# Binder edits against an actinomycete ketosteroid isomerase-like protein

The site on this ketosteroid isomerase-like protein from Actinomycetes poses a mixed chemical problem. A binder must pair with exposed backbone, cover nonpolar side chains and accommodate an acidic residue on a helix. The candidates here are variants of a 94-residue minibinder. All structures are modeled, so every effect on binding is a prediction, not a measurement.

Target sequence: MPSNDVQELLDRAAITDTLYRIARAMDSKDWDLLAAGYTEDAQGDYVNAAASGRTEIVEGTRAFLGSLDATHHAVHNIEVSIDGDVATTHATMTAQHVRGGEQFLLGGTYDDTFRRTEQGWQISNRRIRGLWSTGDPAVLTVPVS

Starting binder, the initial parent sequence: MEAELKRLSENEAVLEVRIRMPRQLFRLAMKLKKLGKKWKGKADAKFYQLADPEKPEVTGDITVKAKSVEEAEEILREILEEIEEIVEELEALN

Here is the predicted structure of the unmutated complex.
Amino acid sequence: MPSNDVQELLDRAAITDTLYRIARAMDSKDWDLLAAGYTEDAQGDYVNAAASGRTEIVEGTRAFLGSLDATHHAVHNIEVSIDGDVATTHATMTAQHVRGGEQFLLGGTYDDTFRRTEQGWQISNRRIRGLWSTGDPAVLTVPVS
Amino acid sequence: MEAELKRLSENEAVLEVRIRMPRQLFRLAMKLKKLGKKWKGKADAKFYQLADPEKPEVTGDITVKAKSVEEAEEILREILEEIEEIVEELEALN
């Protein structure tokens, strides 16, 4: 059995990998992979939206990002705190959105709560806050219907 | 919510809407998508969301062509009532 110190290092790596995998899921438009990062009952508190449950998180994210030509979600400055089967993270992020050769960038923070589950570490709560933005906001005018 | 009903011709009208919805933008978008599907065949509903942190809104153009412009407007007023119900429900969550 790994020591408590070794287990904490393994957990930090897994939590960090989950953050990166969620970013990749968004940028590759892999909605099943995105869903795998969240608990079924996960809550989202986003810049322009609240979401209750994994289905609403994934459907909302797909509606917002799915029609863009490209996105790039970079997650940085990750701080992890682990208490048993629950963890919290604070990170900064830059989300680049591209449409028709134009771009819109959002810089902000992720404050996430994770739970250890049979599927690994999953987000049970994500809070996104915007710190700055630049570029053409018309890029983010996306079709609903 | 801002809404405007305009006649386009003797048998066609459009409803233009602009809905500012902090905190509930995803739910608004999803409910309006379902509304557009409900009315497919009677109305051409085009909704767009803008997720700018400073201007969280949905805009929409709903066009109806009918036997007369009066009939088109009657259909659009029914659609507007459904939109108003959605907006009221979501605003109560804020």

## Ala29Asn/Gln49Leu

Binder Ala29, in the first helix, rests against target Val144. Binder Gln49, in the third strand, touches target Val142 and Val144 and pairs with the Val142 backbone. Scoring Ala29Asn/Gln49Leu suggests poorer binding. The model cannot place this candidate reliably, so its contacts are unknown and neither edit can be singled out. The parent sequence stays.

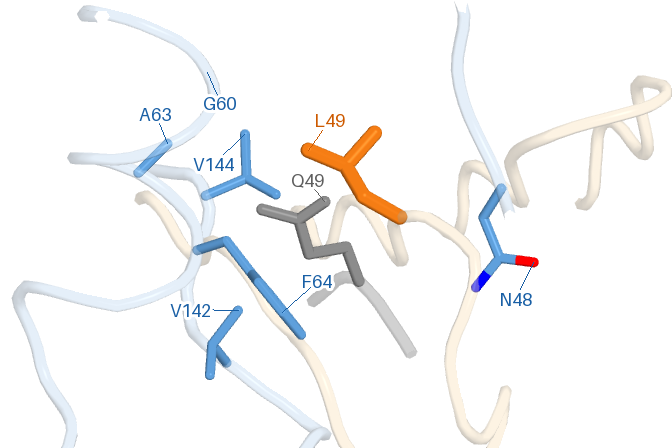
Gln49Leu, laid onto the parent's pose near target Phe64, Val142 and Val144, with the old side chain gray, the new one orange and target residues blue. Only one of the repeated predictions is pictured each time, with dashes for its possible hydrogen bonds; the text follows the consensus of the predictions, so the two can differ.

## Phe26Trp/Leu50Phe

In the binder, helical Phe26 lies against target Tyr46, Ala49 and Gly60, while strand residue Leu50 meets target Leu140. The computed outcome against the parent sequence is positive for binding. Trp26 additionally reaches target Ala51, Ile57 and Thr61, Phe50 shifts to target Thr141, and binder Asp52 loses a hydrogen bond to target Asn48. The larger indole may fill the space between the target's strand and helix better, though this pair cannot separate the two effects. Both edits carry forward.

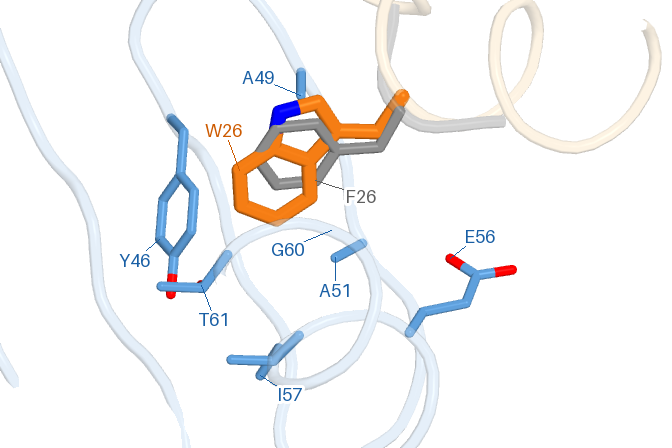
Phe26Trp with target Tyr46, Ala49, Ala51, Ile57, Gly60 and Thr61.

## Arg27Tyr

Binder Arg27, on the helix, touches target Ala50 and forms a salt bridge with target Glu56. One would expect the Arg27Tyr variant to bind more weakly. Tyrosine touches both residues and hydrogen-bonds to Glu56, but a neutral hydroxyl probably cannot replace the charge pairing. Arginine stays.

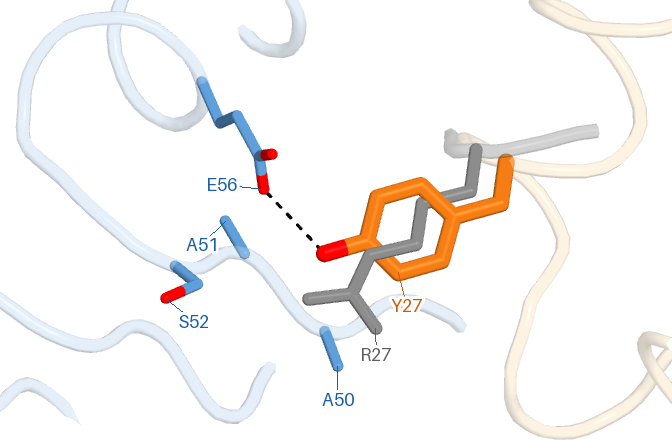
Arg27Tyr with target Ala50, Ser52 and Glu56.

## Ala51Ile

Binder Ala51, in the loop after the third strand, contacts target Phe64 and Leu140 and makes backbone hydrogen bonds to target Asn48 and Leu140. Predicted affinity after Ala51Ile is reduced. Isoleucine keeps the Phe64 contact and Leu140 bond and reaches target Val142, but loses the Asn48 bond and Leu140 packing. Its branched bulk may fit poorly here, and the edit is dropped.

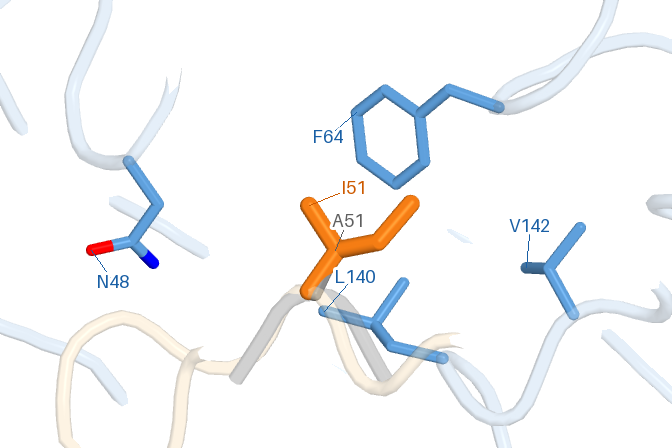
Ala51Ile with target Asn48, Phe64, Leu140 and Val142.

## Ala45Tyr

Binder strand residue Ala45 hydrogen-bonds through its backbone to target Ser145. After Ala45Tyr, the modeled affinity is about the same. Tyrosine keeps the bond and leans on Ser145, but covering a small polar residue at the chain's end likely offers little. Alanine stays.

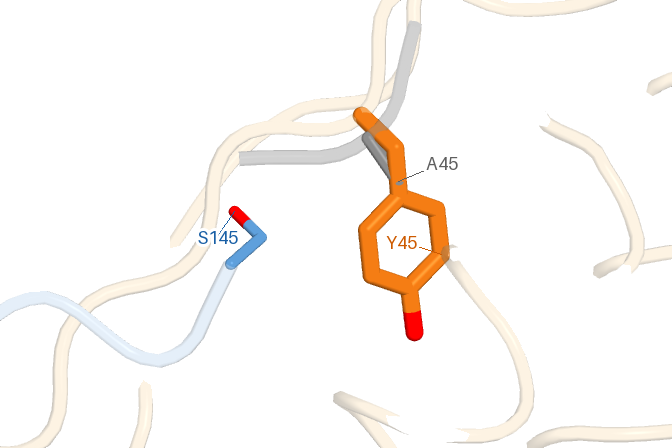
Ala45Tyr with target Ser145.

## Lys33Arg

Binder Lys33, on the helix, only grazes target Val144. For predicted binding, Lys33Arg is roughly neutral. Arginine hydrogen-bonds to the Val144 backbone, perhaps merely replacing a bond to water. The edit is not kept.

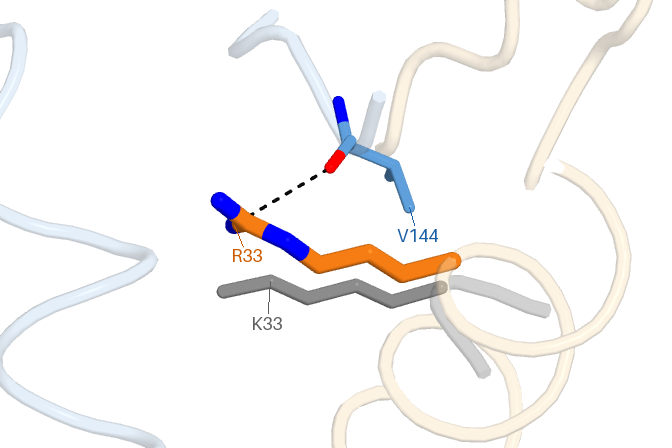
Lys33Arg with target Val144.

## Trp26Phe/Tyr48Phe

Binder Trp26 spans the target's strand and helix, and binder Tyr48, in the third strand, covers target Thr141 and Pro143. Scoring Trp26Phe/Tyr48Phe points to poorer binding. Phe48 preserves its contacts, whereas Phe26 gives up target Ala51, Ile57 and Thr61. The smaller ring at 26 is the likelier cause, although both edits are present. Neither is kept.

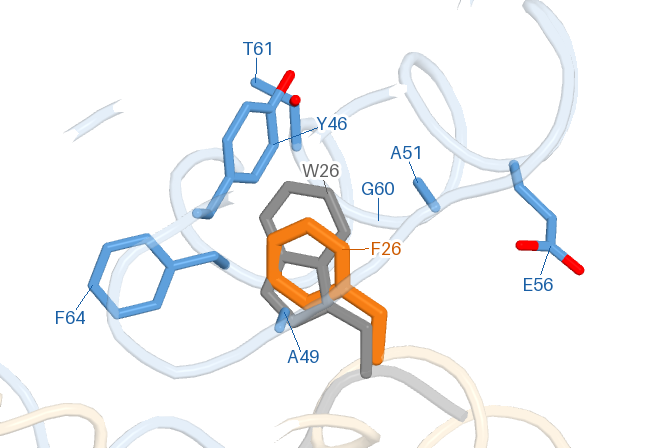
Trp26Phe with target Tyr46, Ala49, Ala51, Gly60 and Thr61.

## Ala45Lys

Binder Ala45 meets the target through its backbone bond to Ser145. The computed outcome of Ala45Lys is essentially flat for binding. Lysine only brushes target Val144 and Ser145. The backbone bonds from binder positions 45 and 47 to Ser145 disappear, while binder Lys33 settles against it. This end of the interface appears forgiving, and the parent sequence stays.

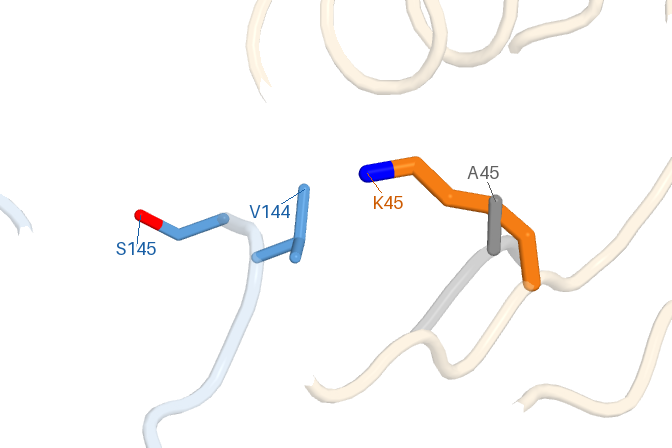
Ala45Lys with target Val144 and Ser145.

## Gln49Met

Binder Gln49 holds a polar amide beside target Val142 and Val144. One would expect the Gln49Met variant to bind more tightly. Methionine keeps the backbone pairing and packing with Val142 and trades Val144 for target Phe64. Binder Trp26 also exchanges target Ile57 for Phe64, and binder Arg27 gains a hydrogen bond to target Ser52. A flexible, unbranched, nonpolar chain plausibly suits this hydrophobic patch. Met49 carries forward.

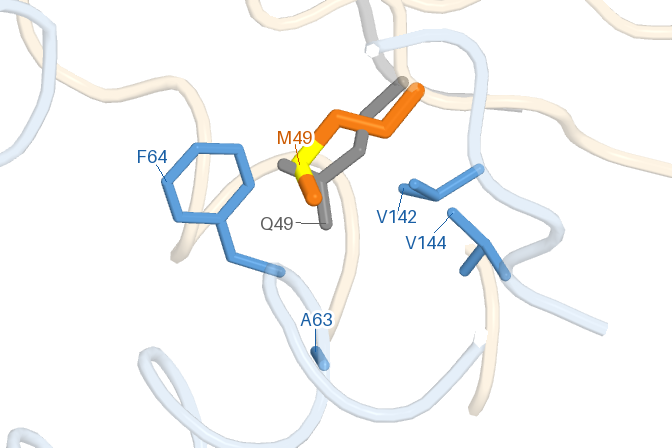
Gln49Met with target Ala63, Phe64, Val142 and Val144.

## Ala29Val

Binder Ala29 presents a methyl group to target Val144. Modeled affinity after Ala29Val is reduced. Valine still touches Val144, and binder Trp26 regains target Ile57, but binder Arg27 loses its bond to target Ser52. Valine is less suited to helices, and its bulk may nudge this one aside. Alanine stays.

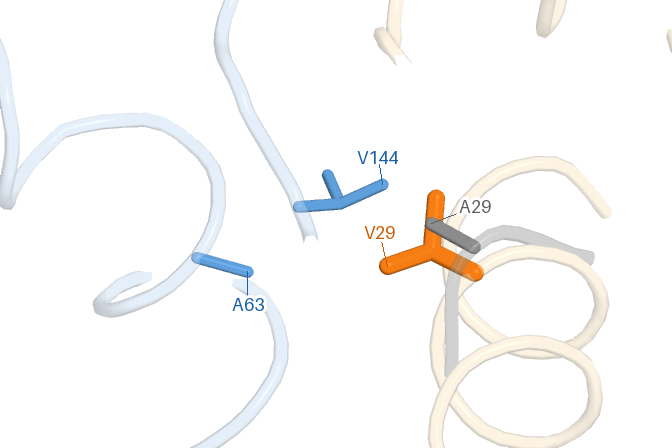
Ala29Val with target Ala63 and Val144.

## Phe50Val

Binder Phe50 lies against target Pro137 and Thr141. After Phe50Val, the predicted affinity is higher. Valine retains only Thr141, but binder Tyr48 now reaches target Val142, and binder Met49 reaches target Ala63. A compact, strand-favoring residue may let its neighbors seat more closely, which also suggests that Phe50 was not what helped the earlier pair. Val50 joins the parent sequence.

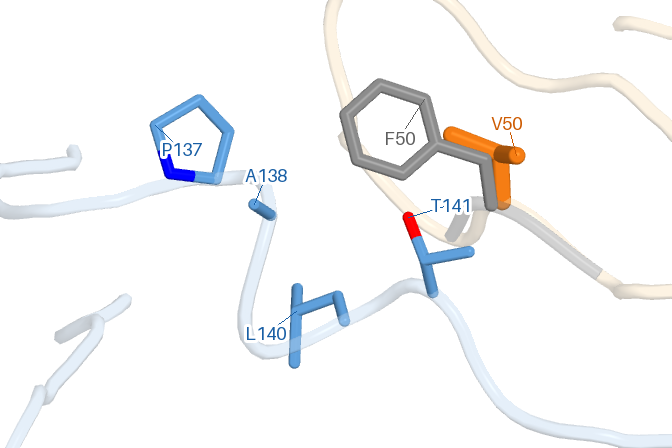
Phe50Val with target Pro137, Leu140 and Thr141.

## Tyr48Phe

Binder Tyr48 covers target Thr141, Val142 and Pro143. For computed binding, Tyr48Phe is about neutral. Phenylalanine makes the same contacts, so the hydroxyl seems dispensable. Although the parent sequence has since changed, this supports attributing the earlier Trp26Phe/Tyr48Phe loss to position 26. Tyrosine stays.

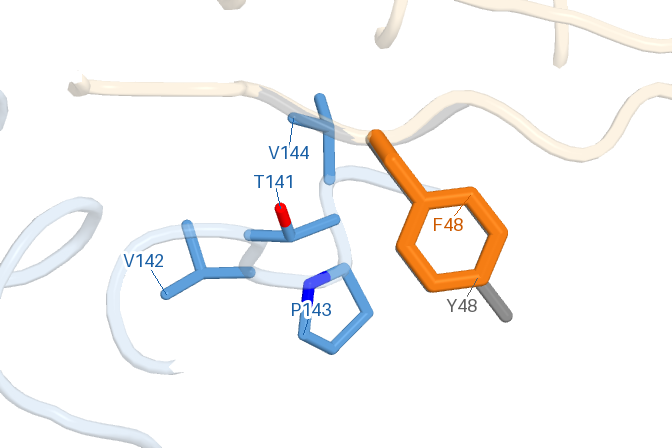
Tyr48Phe with target Thr141, Val142 and Pro143.

## Ala51Pro

Binder Ala51 now touches target Phe64 and pairs with the backbone of target Leu140. Scoring Ala51Pro suggests much poorer binding. Proline touches both and bonds to target Asn48, but the Leu140 pairing is gone, probably because proline has no amide hydrogen to donate. Binder Arg27 also loses target Ser52, and binder Tyr48 loses target Val142. Packing gained elsewhere does not compensate, and alanine stays.

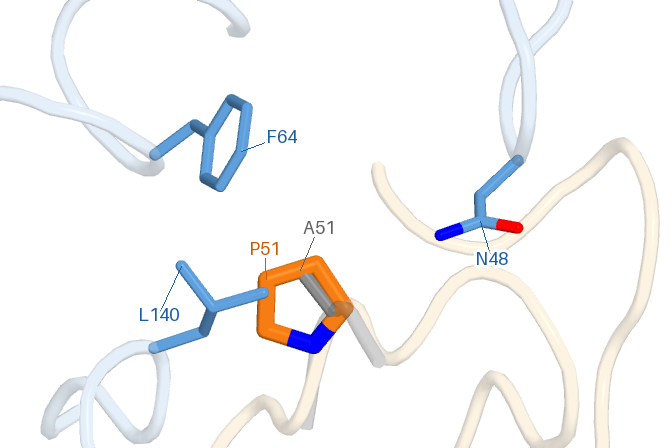
Ala51Pro with target Asn48, Phe64 and Leu140.

## Asp52Gln

Binder loop residue Asp52 rests on target Pro137. The computed outcome of Asp52Gln is roughly flat for binding. Glutamine keeps that contact, while binder Val50 slips off target Thr141. The negative charge appears unimportant here, and the parent sequence stays.

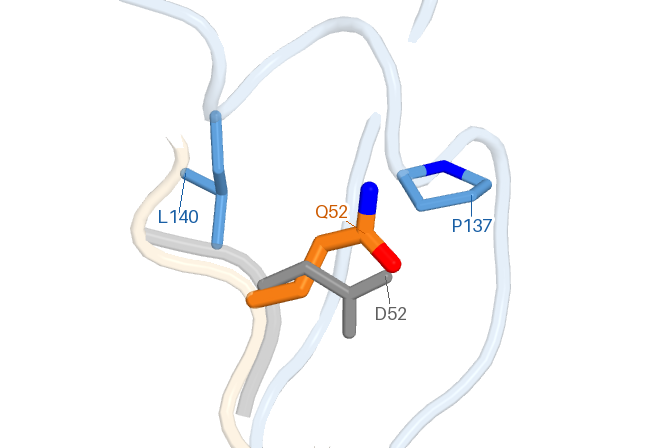
Asp52Gln with target Pro137 and Leu140.

## Arg27Asn

Binder Arg27 touches target Ala50, hydrogen-bonds to target Ser52 and forms its salt bridge with target Glu56. One would expect the Arg27Asn variant to bind far more weakly. Asparagine scarcely reaches Ala50 or Glu56, and binder Met49 loses target Ala63. Tyrosine sacrificed the charge, but asparagine sacrifices reach too, which may explain the larger penalty. Arginine stays.

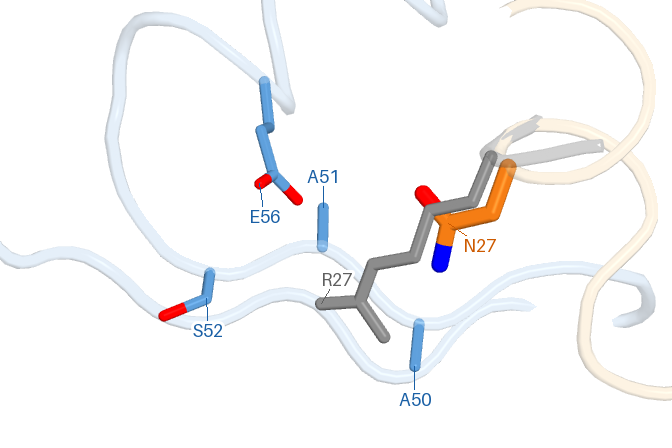
Arg27Asn with target Ala50, Ser52 and Glu56.

## Met21Asn/Pro22Asn

Binder Met21 and Pro22, in the loop before the helix, only skim target Asn48. Predicted affinity after Met21Asn/Pro22Asn is essentially unchanged. Asn21 remains marginal, while Asn22 and binder Gln24 gain backbone hydrogen bonds to Asn48. The added bonds do not explain the flat result, and neither edit is kept.

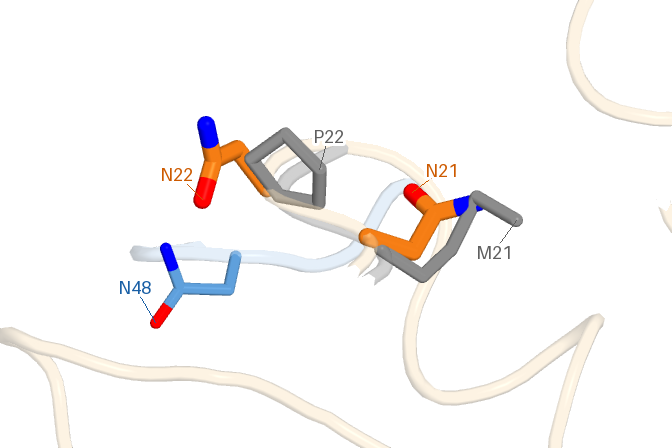
Met21Asn/Pro22Asn with target Asn48.

## What this target asks of a binder

The best design carries Phe26Trp/Gln49Met/Leu50Val. It is predicted to bind far better than the start, with a confidently modeled interface.

Final sequence: MEAELKRLSENEAVLEVRIRMPRQLWRLAMKLKKLGKKWKGKADAKFYMVADPEKPEVTGDITVKAKSVEEAEEILREILEEIEEIVEELEALN

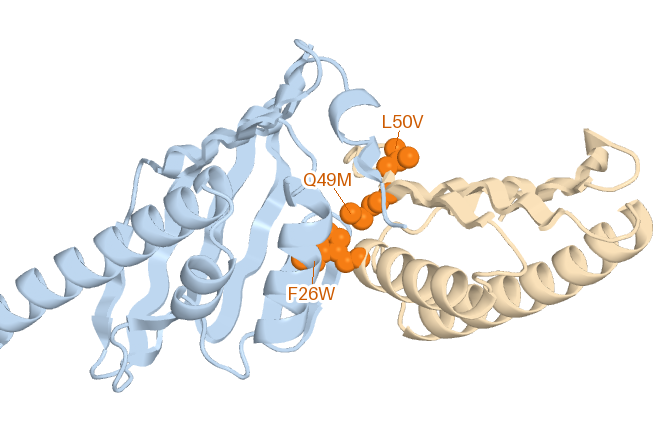
The whole final complex, with the target pale blue, the binder pale orange and side chains that differ from the start as orange spheres.

The predictions favor a binder that pairs backbones on both sides of the site: binder Arg23 and Leu25 with target Ala50 and Asn48, and binder Phe47, Met49 and Ala51 with target Val144, Val142 and Leu140. Between these, they favor tryptophan at binder position 26, spanning target Tyr46 to Phe64, and flexible methionine at 49, against target Ala63, Phe64 and Val142. Binder position 27 does best with long, positive arginine facing target Glu56, and 50 with compact valine. Either tyrosine or phenylalanine serves at 48.

The predictions disfavor neutral replacements at binder position 27, a smaller ring at 26, and branched side chains in place of alanine at 29 or 51. Proline at 51 is especially costly. The edits tried at binder positions 21, 22, 33, 45 and 52 change little, even when they add hydrogen bonds.